Designing a minibinder against a DUF2154 domain-containing protein

The target is a DUF2154 domain-containing protein from the Patescibacteria group, possibly one domain of a longer chain: MIAQRFSLPPELPVRIAAGSGEDPGYGFGEGLRRGSIVETGDGFLQLTIGVELENLDLAETILWLAPSTRIELIRLYEDELTIRFTKGRLVVSNQAEVSLKIETNHTTHLVHGDVASFVNYDFLETIHVIPISGSIQINLPSGENLLTPVPLSIHETEPVTFEKLEVNLATGDVAEFYVWTEALTQEEPLE

The starting binder is a 64-residue minibinder: SNFLANLSFEGMLLLAGRIVKYLKEEGKVYDEKAIQEIFDELGANEEQRKILSNFIKMLARVMR

This is the structural model for those sequences.
């Protein structure tokens, strides 16, 4: 008789690996866990999920939050990684065996073995999905799934619609852009 | 170059991803000369080179 399923599964650790700005949100130096809401102000934040970076090896799952970005850590387990992404700009790398599920209001986005970028214009009900190294699976409220190797603009309306996104001229402050790119390469402790 | 000047954040990130994929296939992802040759062909100015280099450094570590 084997009764191994009654113990709580170990929750994967979340570490704040980098951050900047005067008010980058909460959780600097604190343990983030399932149920935590992370919201950046005028700074950025880098989170790692899973393996601790004591030897500076890459974590299997890395999240980069731009300014004015909000996520919620829904499930953090070896067999299920789920976050809710409500607004802002998010870059993810997920090399873990399981997909990273990114839930928005009406669609779910799955990243597996890939790097991807997401922009949630919540006030426009619009999500930009940009596959960087592979394809992103998108689960629609209809129950349909689509797999996109190319950038899409998704309108989270009834019904959900989408179109090819041309990643070209976009508004953005070059100074903010440059600062954020520096943060993507930082590995310094937050204390 | 007019091309680089018109790219958004996501456009630059996507371009860097394509550069990393190419360099990894050639075994040159950490070869600074190869990277600078690509920047020369793109017509990248110094600011653009800094941005692309940051993206390439990050992506080289995380992309397969």

Structures and binding changes alike come from a structure prediction model's view of each variant's interface; none of it is measured.

The site combines a target helix, running roughly from Ala175 to Thr185, with a sheet surface that includes Val91, Val115, Ile130 and Ile132, plus nearby loops. The binder covers it with its first and third helices and the loop before helix 1. In the starting model, binder Phe9 sits against target Arg89, Val91, Phe177 and Trp180, while binder Glu10 forms a salt bridge with Arg89. Binder Leu13, Leu14 and Leu59 cover Ile132, and binder Met58 reaches Trp64 and Leu184. At the far end, binder Arg64 hydrogen-bonds to Gln95.

The first round tests I51F on helix 3. When I51F is introduced into the baseline, predicted binding to the target holds steady, and the baseline stays. Ile51 makes only light contact with the target's Phe177, Tyr178 and Thr181, and Phe51 has no lasting contact at all. The extra aromatic bulk probably finds nothing to press against.

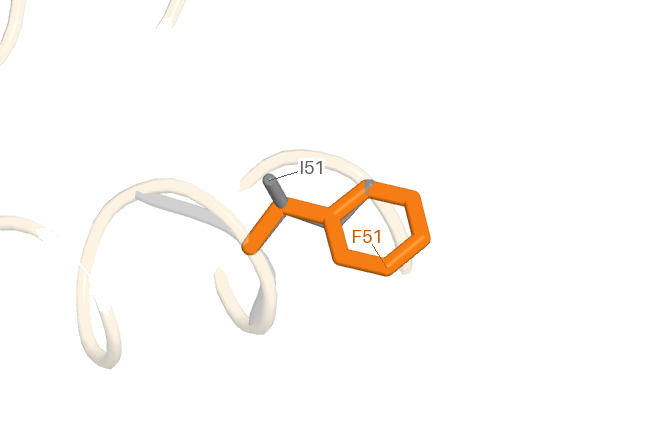
I51F on the binder, with the old side chain gray and the new one orange; target residues would be blue, but none lies close enough to be drawn. Dashes in these pictures mark polar contacts in a single prediction; the text counts only contacts that most of the models share.

The next round takes L13Y, on helix 1. Probably, L13Y leaves the binder holding the target just as tightly, so it is not carried forward. Leu13 lies against the target's Val91 and Ile132, a greasy patch that suits it. The model does not place Tyr13 with confidence, so the contacts cannot explain the result.

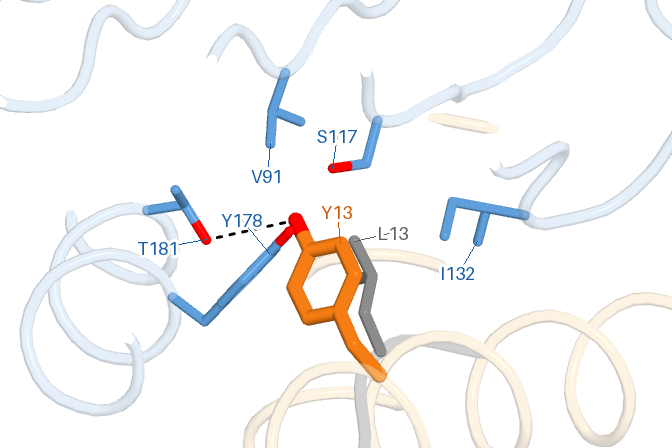
L13Y on the binder, near target residues Val91, Ser117, Ile132, Tyr178 and Thr181.

Now two mutations arrive together, E10D + I51L. The E10D + I51L variant: no gain and no loss in predicted binding, and the baseline stands. Asp10 keeps the salt bridge to target Arg89 and the contact with Ile130, adding a hydrogen bond to Ser117. Leu51 packs more firmly than Ile51 on Phe177, Tyr178 and Thr181, and binder Lys50 gains a hydrogen bond to Tyr178 and a salt bridge with Glu182. These extra contacts bring no predicted benefit, and the pair cannot be separated.

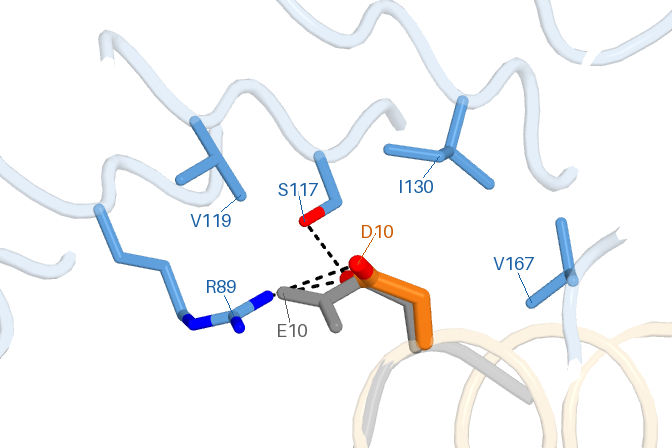
E10D on the binder, near target residues Arg89, Ser117, Val119, Ile130 and Val167.

F9M + E47N pairs a helix 1 mutation with one on helix 3. When F9M + E47N is introduced into the baseline, predicted binding holds steady, and neither change is kept. Met9 still packs on the target's Arg89, Phe177 and Trp180 but loses Val91; Asn47 loses Glu47's faint touch on Val174. Met is also large and greasy, which may be why it passes here, though the pairing blurs the reading.

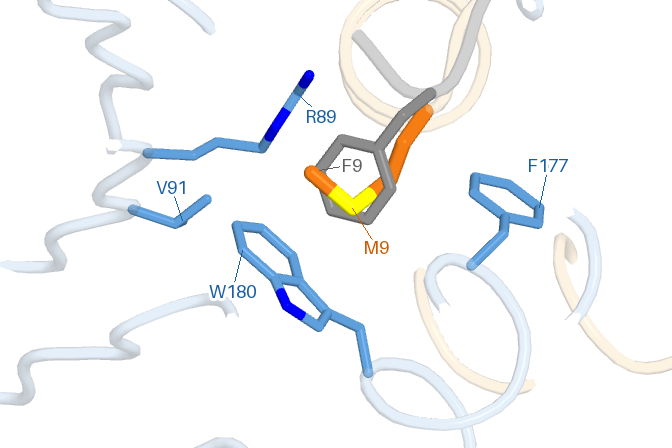
F9M on the binder, near target residues Arg89, Val91, Phe177 and Trp180.

The next mutation is N6I, in the loop before helix 1. Probably, N6I leaves the binder gripping the target just as tightly, and the baseline is unchanged. Asn6 has a backbone-to-backbone hydrogen bond with target Leu169. Ile6 loses it and only brushes Asn168, Leu169 and Ala170. At this stage, that bond seems to matter little.

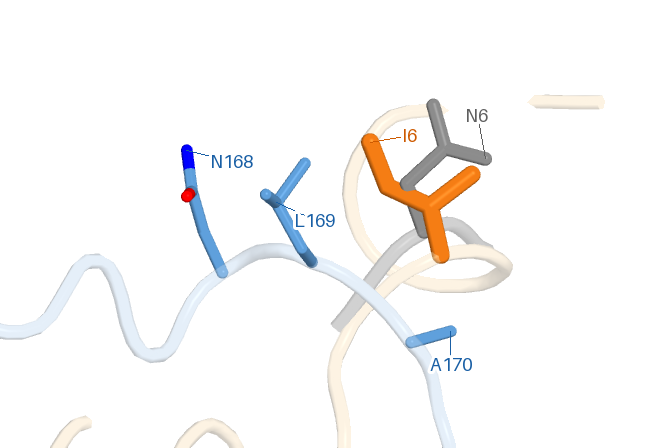
N6I on the binder, near target residues Asn168, Leu169 and Ala170.

L7D + L14M changes the loop and helix 1 at once. The L7D + L14M variant: a keeper, predicted to bind the target better, and it becomes the new baseline. Leu7 touches the target's Val167 and Asn168 lightly, and Asp7 touches only Asn168. Leu14 packs on Ile132, whereas Met14 reaches Ile130, Pro151 and Val167. Binder Glu47 also gains packing on Val174. Met14's longer, flexible side chain may help it cover more of this greasy surface, but the two mutations share the credit.

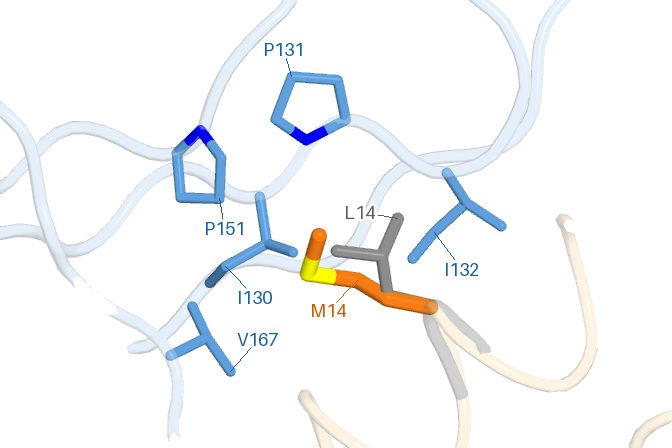
L14M on the binder, near target residues Ile130, Pro131, Ile132, Pro151 and Val167.

On this baseline, the next round tries F9W. When F9W is introduced, predicted binding to the target declines, so Phe9 stays. Phe9 packs against the target's Arg89, Val91, Phe177, Trp180 and Leu184. Trp9 has no confidently modelled position, so its contacts cannot be read; its greater size may be a poor fit.

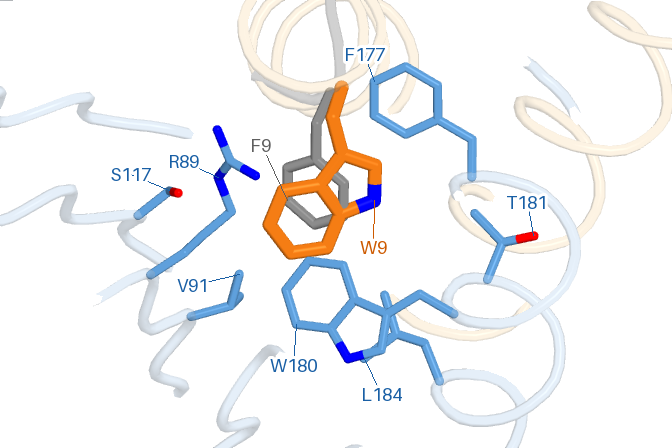
F9W on the binder, near target residues Arg89, Val91, Ser117, Phe177, Trp180, Thr181 and Leu184.

E10S then removes a charge from helix 1. Probably, E10S leaves the binder holding the target just as tightly, and the baseline remains. Glu10 has a salt bridge with target Arg89 and packs on Arg89, Val119 and Ile130. Ser10 keeps a hydrogen bond to Arg89 and contact with Ile130. A small polar group seems to be enough here, consistent with the earlier pair containing E10D.

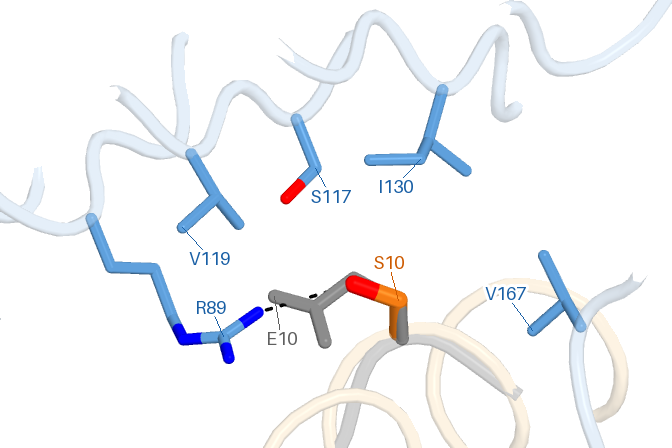
E10S on the binder, near target residues Arg89, Ser117, Val119, Ile130 and Val167.

A5P acts in the loop before helix 1. The A5P variant: a keeper, predicted to bind the target far better, and it is the new baseline. Ala5 has no lasting contact, while Pro5 packs on the target's Tyr121 and Leu124. Around it, the backbone of binder Asn6 gains a hydrogen bond to Tyr121, and Asp7 gains hydrogen bonds to Tyr121 and His128. Glu47 loses its packing on Val174. Proline's rigidity may help hold the loop in place.

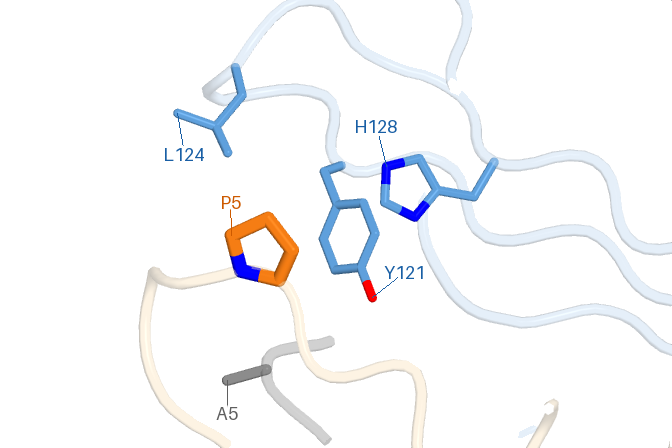
A5P on the binder, near target residues Tyr121, Leu124 and His128.

F3Y changes a residue near the start of the same loop. When F3Y is introduced into the baseline, predicted binding holds steady, and Phe3 stays. Phe3 packs on target Phe123; Tyr3 only grazes Phe123 and Leu124, while binder Ser8 gains packing on Gly172. Tyrosine keeps the aromatic ring, which may be why little changes.

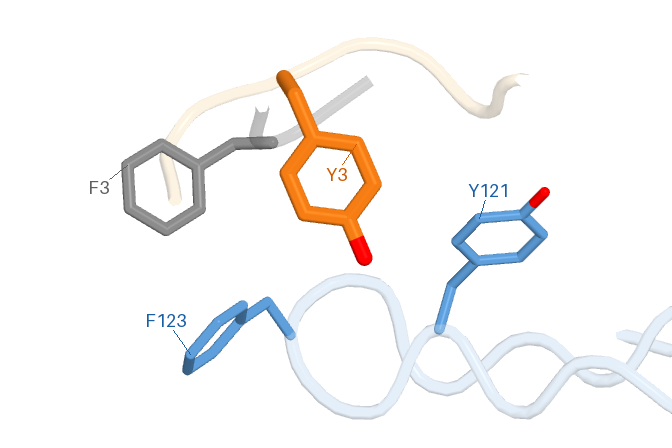
F3Y on the binder, near target residues Tyr121 and Phe123.

M12L is a modest swap on helix 1. Probably, M12L leaves the binder holding the target less tightly, and it is dropped. Both Met12 and Leu12 touch the target's Leu169 and Val174 only lightly, so the contacts do not explain the decline.

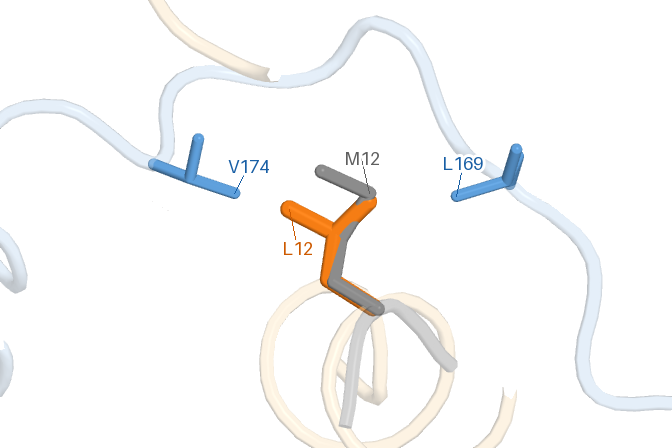
M12L on the binder, near target residues Leu169 and Val174.

D7Y revisits the loop position changed earlier. The D7Y variant: a drop, predicted to bind the target far worse, and Asp7 stays. Asp7 hydrogen-bonds to the target's Tyr121 and His128, whereas Tyr7 packs on Asn168 instead. Pro5 loses Tyr121 and Leu124, and Asn6's backbone loses a hydrogen bond to Arg89. New packing by Glu47 on Val174 and Ile51 on Phe177 does not compensate. The bulky, uncharged ring probably cannot stand in for a small acid here.

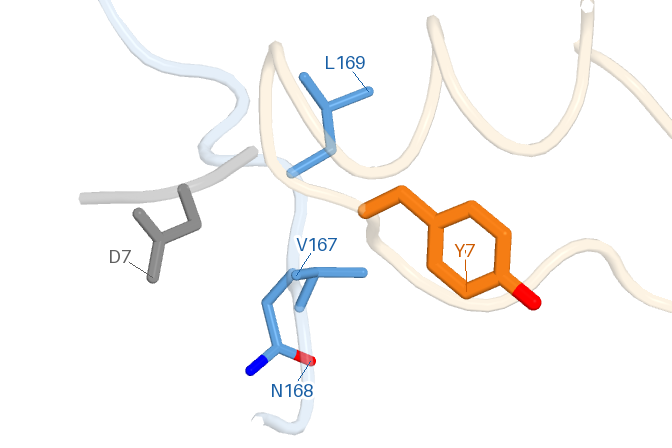
D7Y on the binder, near target residues Val167, Asn168 and Leu169.

E47P + R61Y places both mutations on helix 3. When E47P + R61Y is introduced into the baseline, predicted binding declines sharply, and neither is kept. Glu47 grazes target Ala175 and Pro47 grazes Tyr178. Arg61 packs on Glu187, while Tyr61 packs on Asp57 and hydrogen-bonds to its backbone. Ile51 gains packing on Tyr178 and Thr181, but Val62's backbone loses its hydrogen bond to Gln95. Proline tends to disrupt helices and is a plausible culprit, though the pair leaves this unresolved.

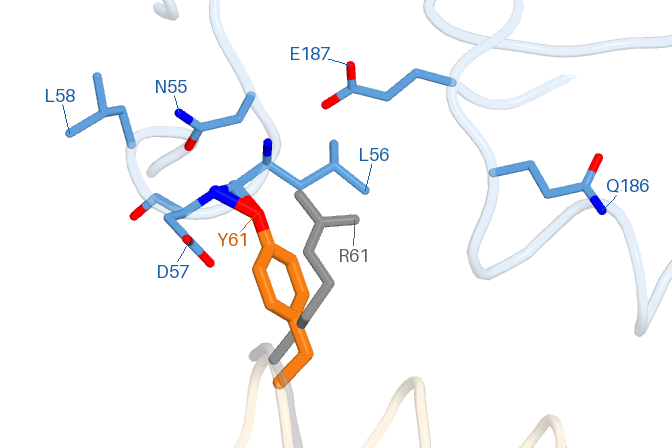
R61Y on the binder, near target residues Asn55, Leu56, Asp57, Leu58, Gln186 and Glu187.

F55L trims an aromatic ring on helix 3. Probably, F55L leaves the binder holding the target more tightly, and it joins the baseline. Phe55 packs on the target's Thr181 and Leu184; Leu55 keeps only Thr181. Elsewhere, Met14 gains packing on Leu169, and Arg61 gains a salt bridge with Asp57. The smaller side chain may allow a better overall fit, since its own contacts shrink.

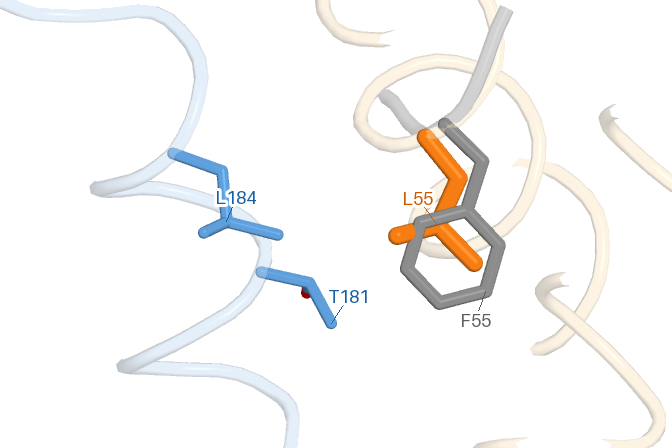
F55L on the binder, near target residues Thr181 and Leu184.

F9W returns, now on the updated baseline. The F9W variant: a drop, predicted to bind the target far worse, so Phe9 stays again. Phe9 packs on the target's Arg89, Val91, Phe177, Trp180 and Thr181, but Trp9 keeps only Phe177 and Trp180. Leu13 also loses Val91, and Arg61 loses its salt bridge with Asp57. As before, the larger ring is probably a poor fit.

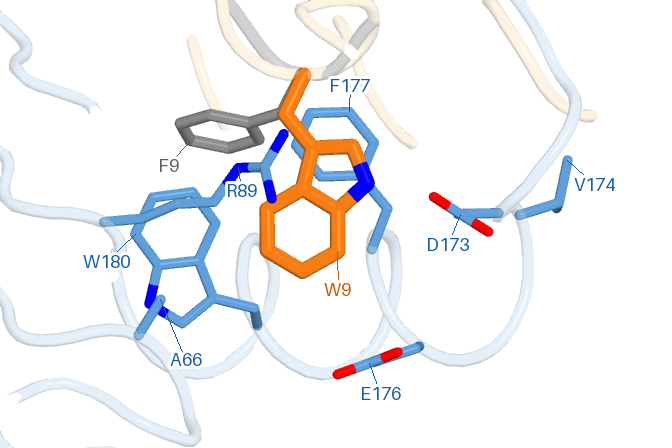
F9W on the updated binder, near target residues Ala66, Arg89, Asp173, Val174, Glu176, Phe177 and Trp180.

R64K changes the binder's last residue. When R64K is introduced into the baseline, predicted binding holds steady, and Arg64 stays. Arg64 hydrogen-bonds to and packs on target Gln95, which Lys64 only grazes, while Arg61 gains packing on Glu187. The positive charge is preserved, and the lost contact appears to cost little.

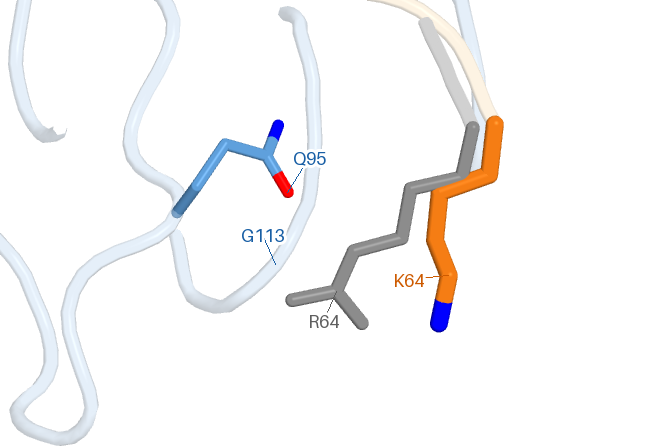
R64K on the binder, near target residues Gln95 and Gly113.

The overall best design carries L7D, L14M, A5P and F55L, and its predicted binding is far better than the starting binder's: SNFLPNDSFEGMLMLAGRIVKYLKEEGKVYDEKAIQEIFDELGANEEQRKILSNLIKMLARVMR

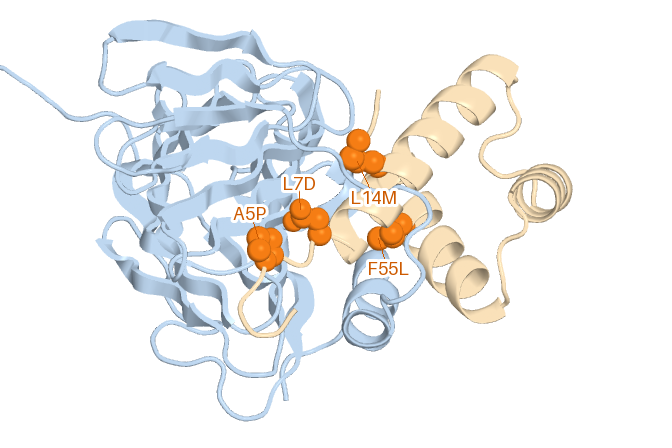
The whole final complex, with the target pale blue, the binder pale orange, and the side chains that differ from the start shown as orange spheres.

For this target, the predictions favor a binder whose first loop engages Tyr121, Leu124 and His128. Proline at position 5 has the clearest support, and a small acid at position 7 looks far better than tyrosine once that proline is present. On helix 1, position 9 wants a large greasy side chain that still fits: Phe is favored, Met passes in a pair, and Trp loses twice. Position 10 faces Arg89 and accepts Glu or Ser, with Asp passing in a pair. Met is preferred over Leu at position 12, for reasons the contacts do not show. Met at position 14 covers the greasy patch well, though its benefit is never separated from L7D.

On helix 3, Leu is favored over Phe at position 55, beside Thr181. Met58 and Leu59 supply greasy contacts in the final model but are never varied. Arg61 pairs with Asp57, and either Arg or Lys serves at position 64. The predictions advise against a bulky ring at position 7 and Trp at position 9, and urge caution with proline at position 47 or tyrosine at position 61, which fail together and remain untested apart. They also show that added contacts alone do not guarantee better predicted binding.